# Antibody mutations at the β-sheet face of a YbjN domain protein

The antibody Fv described here covers a patch of β-strands and adjoining loops on a YbjN domain-containing protein from Stakelama. The patch offers exposed backbone, several glutamines, a few aromatic rings and charges of both signs. All structures and binding effects come from computation, and none has been measured.

Target sequence: MAKPSSSWARVAGRNITADPIVIANIVRGEGYKVQAGKQQDGAPFLQSDMQGLPFTIFMNNCIAGKACRTIQFYAGFSVSTPRSLELINRWNQTKRFAKAYIDDQDDPRLEMDLNLADGGIARDNFIADFQLWVRLLAQFRDHIGWNSESDGHSGSDNSD

Starting antibody: VH: QVQLVQSGAEVKKPGSSVKVSCKTSGGTFSNFVFNWVRQAPGQGPEWMGRVIASDGGTNYAQKFQGRITITADKSTSTAYMELSSLTSEDTAIYYCARIDLGKPPLSIEYWGQGTLVTVSS VL: QSVLTQPPSASGTPGQRVTISCSGSSSDDVVYSFNWYQHLPGTAPKLLMSSLIRRASGVPARFSGSKSGTSASLAISGLRSEDEADYYCASIEFDSDERVFGGGTKLTVL

Residues are numbered sequentially along each chain, without an antibody numbering scheme. Initially, the light chain makes most of the contacts, running along target Gln35 to Gln40 and reaching Phe45, Phe58 and Asp103. The heavy chain meets target Gln40, Asp41 and Ala64. Each variant is compared with its parent, the best design up to that point.

## The target's aromatic patch and Ala64 loop

The first variant combines light-chain Ser27Glu, Asp28Thr and Leu52Tyr, and scores far below the starting design. In the parent, the Ser27 backbone hydrogen-bonds to target Gln35, Asp28 is peripheral, and Leu52 nestles against target Phe45 and Phe58. The variant cannot be placed reliably. Tyrosine may crowd the aromatic patch, but its effect cannot be separated from the other two.

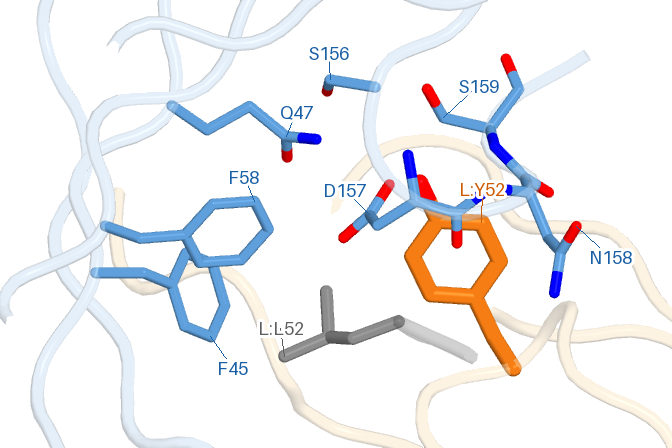
Light-chain Leu52Tyr, laid onto the parent's pose near target Phe45 and Phe58, with the old side chain gray, the new one orange and target residues blue. In every panel, a dashed line is a polar contact in that particular model; a bond that most other predictions lack is treated as absent in the text.

Heavy-chain Ile52Arg is predicted to bind more tightly, and becomes the parent. Both side chains rest against target Ala64, while heavy-chain Pro105 gains a contact with target Tyr74. Arginine's long stem can replace some of isoleucine's nonpolar surface, but no new salt bridge appears, so the contacts explain the gain only partly.

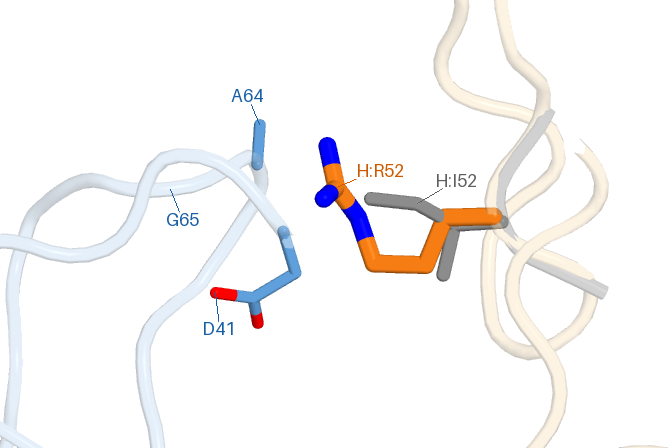
Heavy-chain Ile52Arg near target Asp41, Ala64 and Gly65, with the old binder laid onto the new pose.

With heavy-chain Arg50Lys and Pro105Thr plus light-chain Ile92Leu, the predicted effect is strongly negative. In the parent, Arg50 grazes target Gln40 and Asp41, Pro105 lies against target Phe58 and Tyr74, and Ile92 meets target Lys38 and Gln40. No dependable binding geometry emerges. Two mutations are conservative, but threonine removes a rigid ring suited to aromatic neighbours.

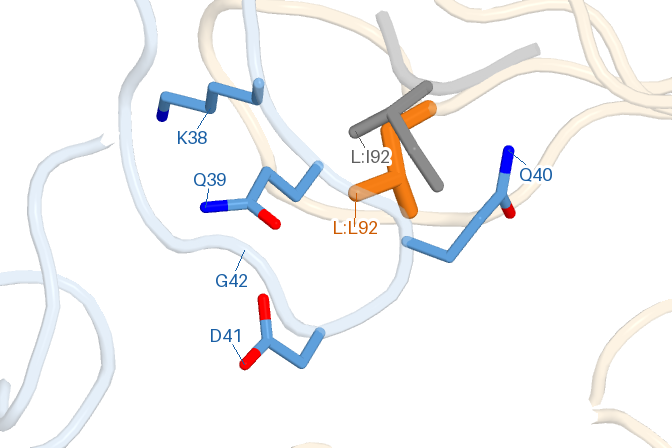
Light-chain Ile92Leu beside target Lys38, Gln40 and Asp41.

Heavy-chain Leu101Glu and Pro105Ser, together with light-chain Ile53Thr, also score far below the parent. Leu101 normally touches target Asp41, so glutamate could bring like charges together. Serine again removes the proline ring, whereas Ile53 only brushes target Asp157. These explanations remain tentative because the variant's position on the target is unresolved.

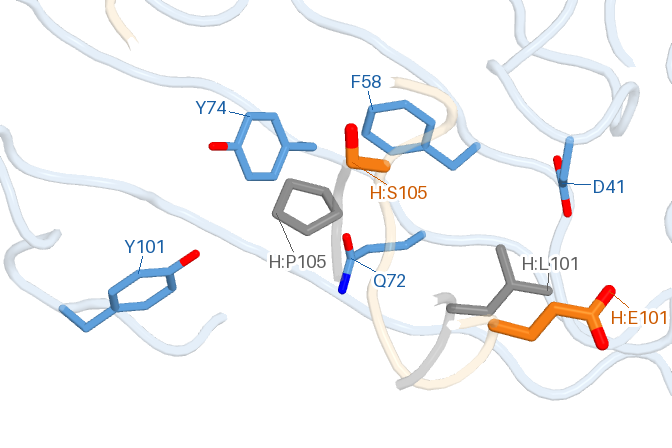
Heavy-chain Pro105Ser and Leu101Glu, laid onto the parent's pose near target Asp41, Phe58 and Tyr74.

## Along the target strand from Gln35 to Lys38

When heavy-chain Lys103Asn joins light-chain Ile53Asn and Asp97Glu, the modelled interaction gets stronger, and all three are carried forward. Glu97 keeps the salt bridge to target Lys38 and, being longer, also lies against that side chain. Asn53 skims target Ser156 and Asp157, a polar setting that may suit it better than isoleucine. Neither residue at heavy-chain 103 makes a lasting contact. No single mutation can be given the credit.

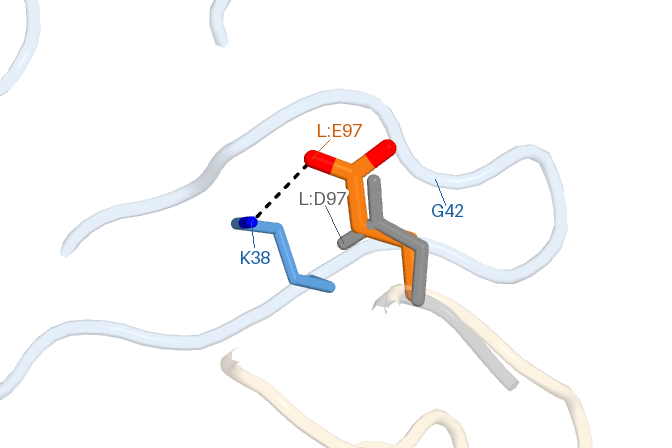
Light-chain Asp97Glu near target Lys38 and Gly42.

Light-chain Tyr32Ile is predicted to bind more weakly and is dropped. Tyrosine only grazes target Phase-facing surface at Phe45, and isoleucine has no persistent contact. Light-chain Asn53 gains contact with target Asn158, but light-chain Ser33 loses a hydrogen bond to target Gln40, and Glu97 no longer lies against Lys38. The ring may help position the residues around it.

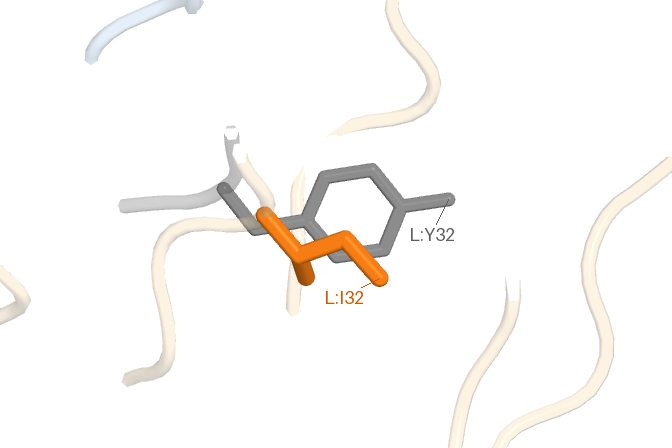
Light-chain Tyr32Ile, with no target residue close enough to be drawn.

Light-chain Asp29Ile alone makes the modelled interaction much weaker. Asp29 pairs with target Ala36 through a backbone hydrogen bond, and in the starting design it also forms a salt bridge with target Arg28. The variant has no well-defined placement. Isoleucine has the same backbone groups, so aspartate's charge or its influence on loop shape probably matters.

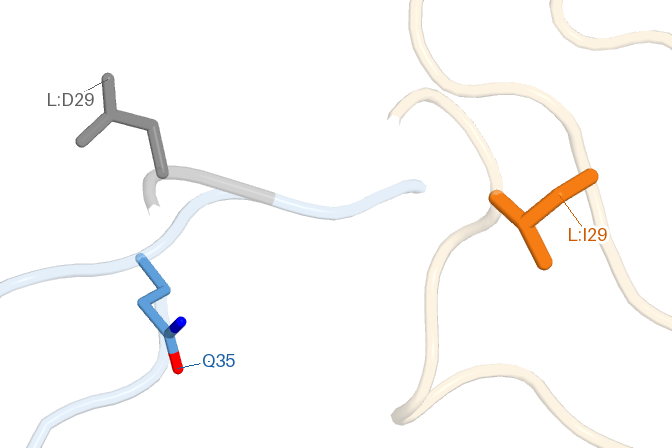
Light-chain Asp29Ile, laid onto the parent's pose beside target Gln35.

For light-chain Glu93Leu, the predicted effect is again strongly negative, and the complex cannot be modelled with confidence. Glu93 makes only glancing contact with target Lys38, too little to explain the result. It may support the shape of its loop or add negative charge near the lysine.

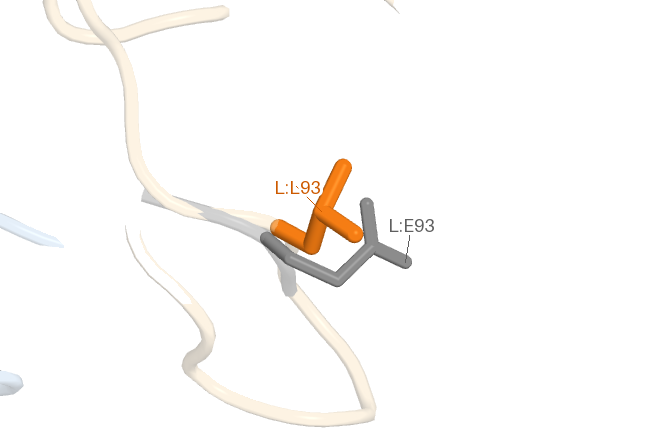
Light-chain Glu93Leu, which has no target residue near enough to show.

Heavy-chain Ser107Gln with light-chain Asp28Leu scores below the parent. Leu28 preserves the backbone hydrogen bond to target Gln35, and Gln107 just reaches target Gln40, where serine had no stable contact. Light-chain Arg99 gains a bond to the Gln40 backbone. However, heavy-chain Arg50 loses contact with target Asp41, and Pro105 leaves both Phe58 and Tyr74, losses that plausibly outweigh the gains.

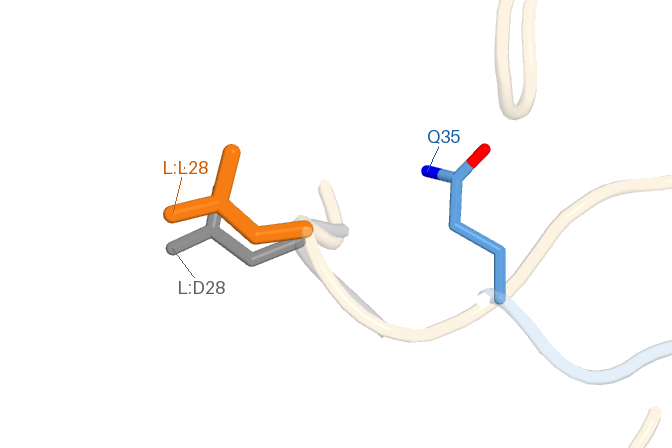
Light-chain Asp28Leu next to target Gln35.

The light-chain pair Asn35Ser and Glu97Trp is predicted to bind far more weakly. In the parent, Asn35 touches and hydrogen-bonds to target Gln40, while Glu97 pairs with target Lys38. Serine may be too short for the first role, and tryptophan cannot form a salt bridge. No trustworthy model shows which matters more.

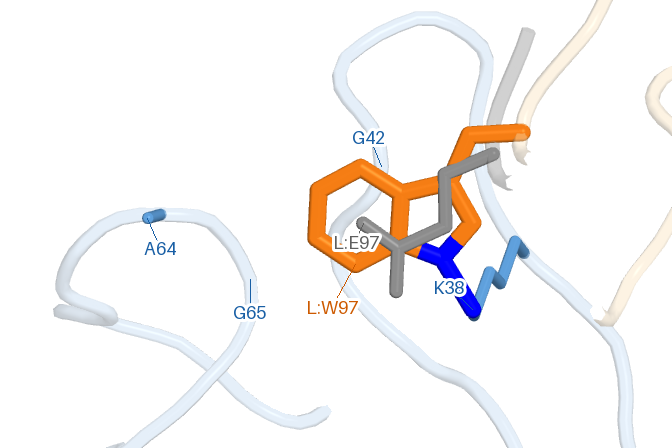
Light-chain Glu97Trp near target Lys38, Gly42 and Ala64.

## Around target Gln40, Asp41 and Asp103

Combining heavy-chain Asp55Asn with light-chain Arg54Leu and Glu97Asp weakens the modelled interaction greatly. Arg54 forms salt bridges with target Asp103 and Asp107, despite the nearby positive charge of target Arg109, whereas leucine merely skims this region. Heavy-chain position 55 loses its hydrogen bond to the target Ala64 backbone, and light-chain Asn35 loses its bond to Gln40. Asp97 retains the Lys38 salt bridge. Removing the arginine is a likely contributor, though it is not tested alone.

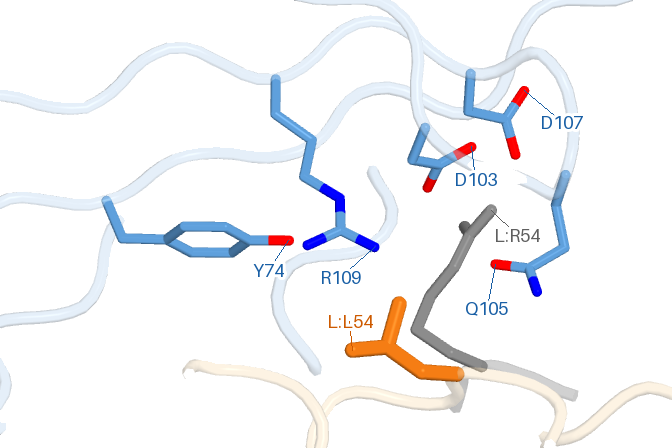
Light-chain Arg54Leu among target Asp103, Gln105, Asp107 and Arg109.

Heavy-chain Arg50Tyr and Ser107Gln together score far below the parent. Arg50 lies against target Asp41, but tyrosine holds no contact, and the antibody shifts on the target. Gln107 now meets target Gln40, heavy-chain Leu106 meets Asp41, and light-chain Arg99 bonds to the Gln40 backbone. In exchange, heavy-chain Arg52, Leu101 and Pro105 lose target Ala64, Asp41 and Phe58, respectively. A neutral ring may be a poor substitute for arginine beside an acid.

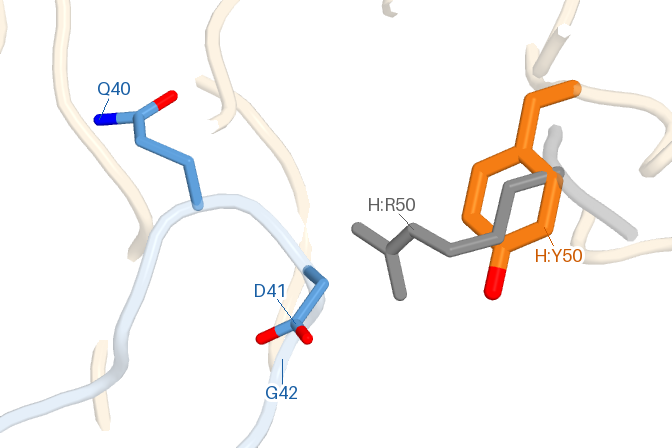
Heavy-chain Arg50Tyr beside target Gln40, Asp41 and Gly42.

The predicted effect of heavy-chain Arg50Phe with light-chain Asp29Gln is strongly negative, with no credible arrangement of the complex. Phenylalanine removes the positive charge beside target Asp41, and glutamine replaces the aspartate whose backbone pairs with target Ala36. Polarity alone may be insufficient at position 29, although either mutation could be responsible.

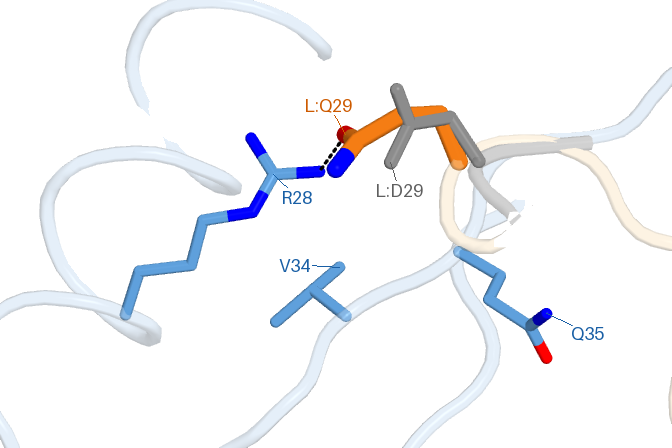
Light-chain Asp29Gln near target Arg28, Val34 and Gln35.

Light-chain Ile92Val with Glu97Asp is predicted to bind more tightly and becomes the parent. The smaller valine still contacts target Lys38 and Gln40, and the restored Asp97 keeps the Lys38 salt bridge. Light-chain Asn35 loses its hydrogen bond to Gln40, but light-chain Ala90 gains one through its backbone, and light-chain Arg99 settles against the same glutamine. Light-chain Lys67 also reaches target Ser159. Trimming the side chains may let Gln40 seat better, though their separate effects are unknown.

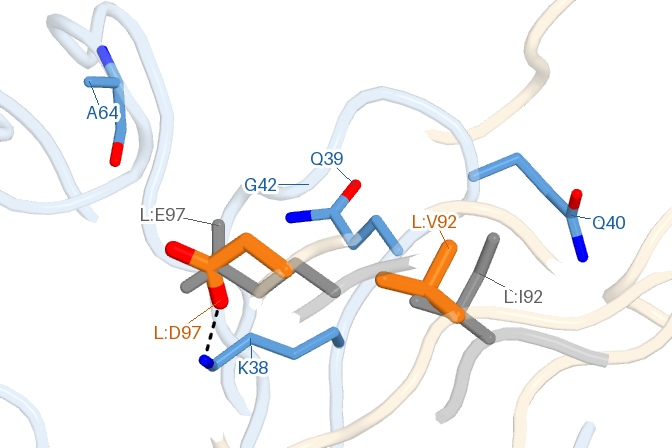
Light-chain Ile92Val and Glu97Asp around target Lys38 and Gln40.

Heavy-chain Arg50His with light-chain Arg55Ser scores far below this parent. Arg50 sits at the edge of target Gln40 to Gly42, while Arg55 rests against target Gln105 and hydrogen-bonds to it through the backbone. Both replacements are shorter and largely uncharged, which may cost contact and attraction to the acidic surface. The variant's placement is too uncertain to confirm this.

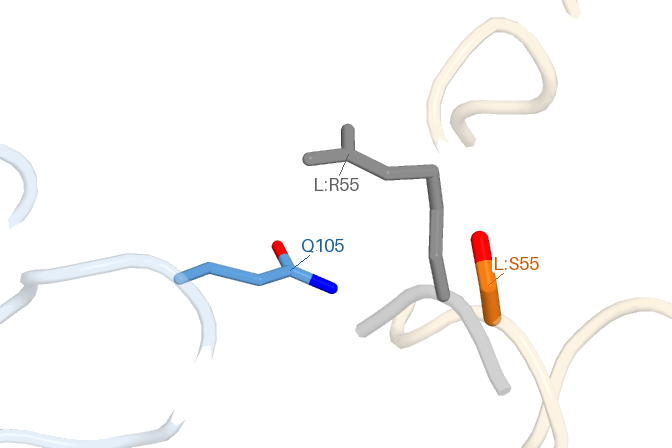
Light-chain Arg55Ser beside target Gln105.

With heavy-chain Pro105Lys and light-chain Asp28Arg and Ala90Val, the modelled interaction gets much weaker, so the parent is kept. Lys105 gains a hydrogen bond to target Gln72 and a salt bridge to target Glu111, keeping contact with Tyr74 but losing Phe58. Positions 28 and 90 retain their backbone bonds to target Gln35 and Gln40, while light-chain Arg99 no longer rests against Gln40. The new polar contacts may not repay lost loop rigidity or crowding by valine.

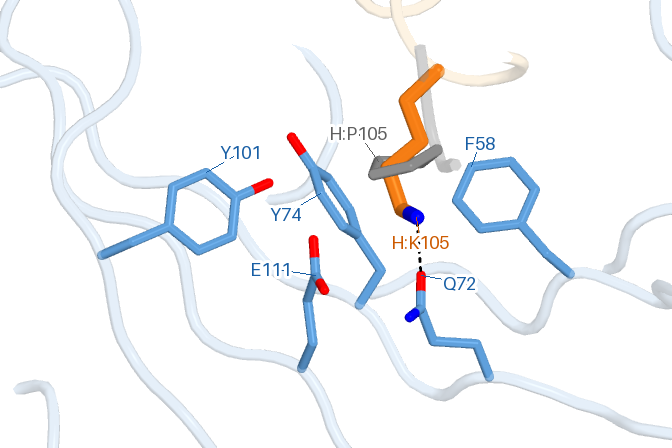
Heavy-chain Pro105Lys among target Phe58, Gln72, Tyr74 and Glu111.

## What the target wants from a binder

The best design is the variant that introduces light-chain Ile92Val. It also carries heavy-chain Ile52Arg and Lys103Asn and light-chain Ile53Asn, with light-chain 97 back at aspartate. It is predicted to bind far more tightly than the start, with a confidently modelled interface.

Final antibody: VH: QVQLVQSGAEVKKPGSSVKVSCKTSGGTFSNFVFNWVRQAPGQGPEWMGRVRASDGGTNYAQKFQGRITITADKSTSTAYMELSSLTSEDTAIYYCARIDLGNPPLSIEYWGQGTLVTVSS VL: QSVLTQPPSASGTPGQRVTISCSGSSSDDVVYSFNWYQHLPGTAPKLLMSSLNRRASGVPARFSGSKSGTSASLAISGLRSEDEADYYCASVEFDSDERVFGGGTKLTVL

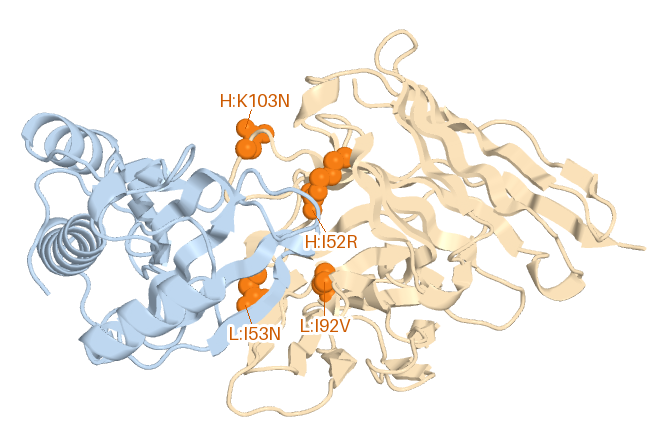
The whole final complex, with the target pale blue, the binder pale orange and side chains that differ from the start as orange spheres.

The predictions favor a light chain that follows the target strand, with Asp28, Asp29 and Val31 making backbone hydrogen bonds to target Gln35 and Ala36. Target Lys38 suits an acid at light-chain 97, either aspartate or glutamate, with Val92 and Phe94 alongside. Target Gln40 is surrounded by light-chain Ser33, Asn35, Ala90, Val92 and Arg99, a mix of hydrogen-bonding groups and small nonpolar side chains.

On target Phe58 and Tyr74, the models favor compact nonpolar residues, namely light-chain Leu52 and heavy-chain Pro105. Arginine is preferred at heavy-chain 52 by target Ala64, and appears to suit heavy-chain 50 by Asp41 and light-chain 54 and 55 by Asp103 and Gln105.

The predictions argue against aliphatic replacements for light-chain Asp29, Tyr32 and Glu93, each unfavorable on its own despite little side-chain contact. They also discourage replacing heavy-chain Arg50 or Pro105, although that evidence comes only from combined mutations. Added contacts offer no predicted benefit in the variants that give up the existing fit on the aromatic patch.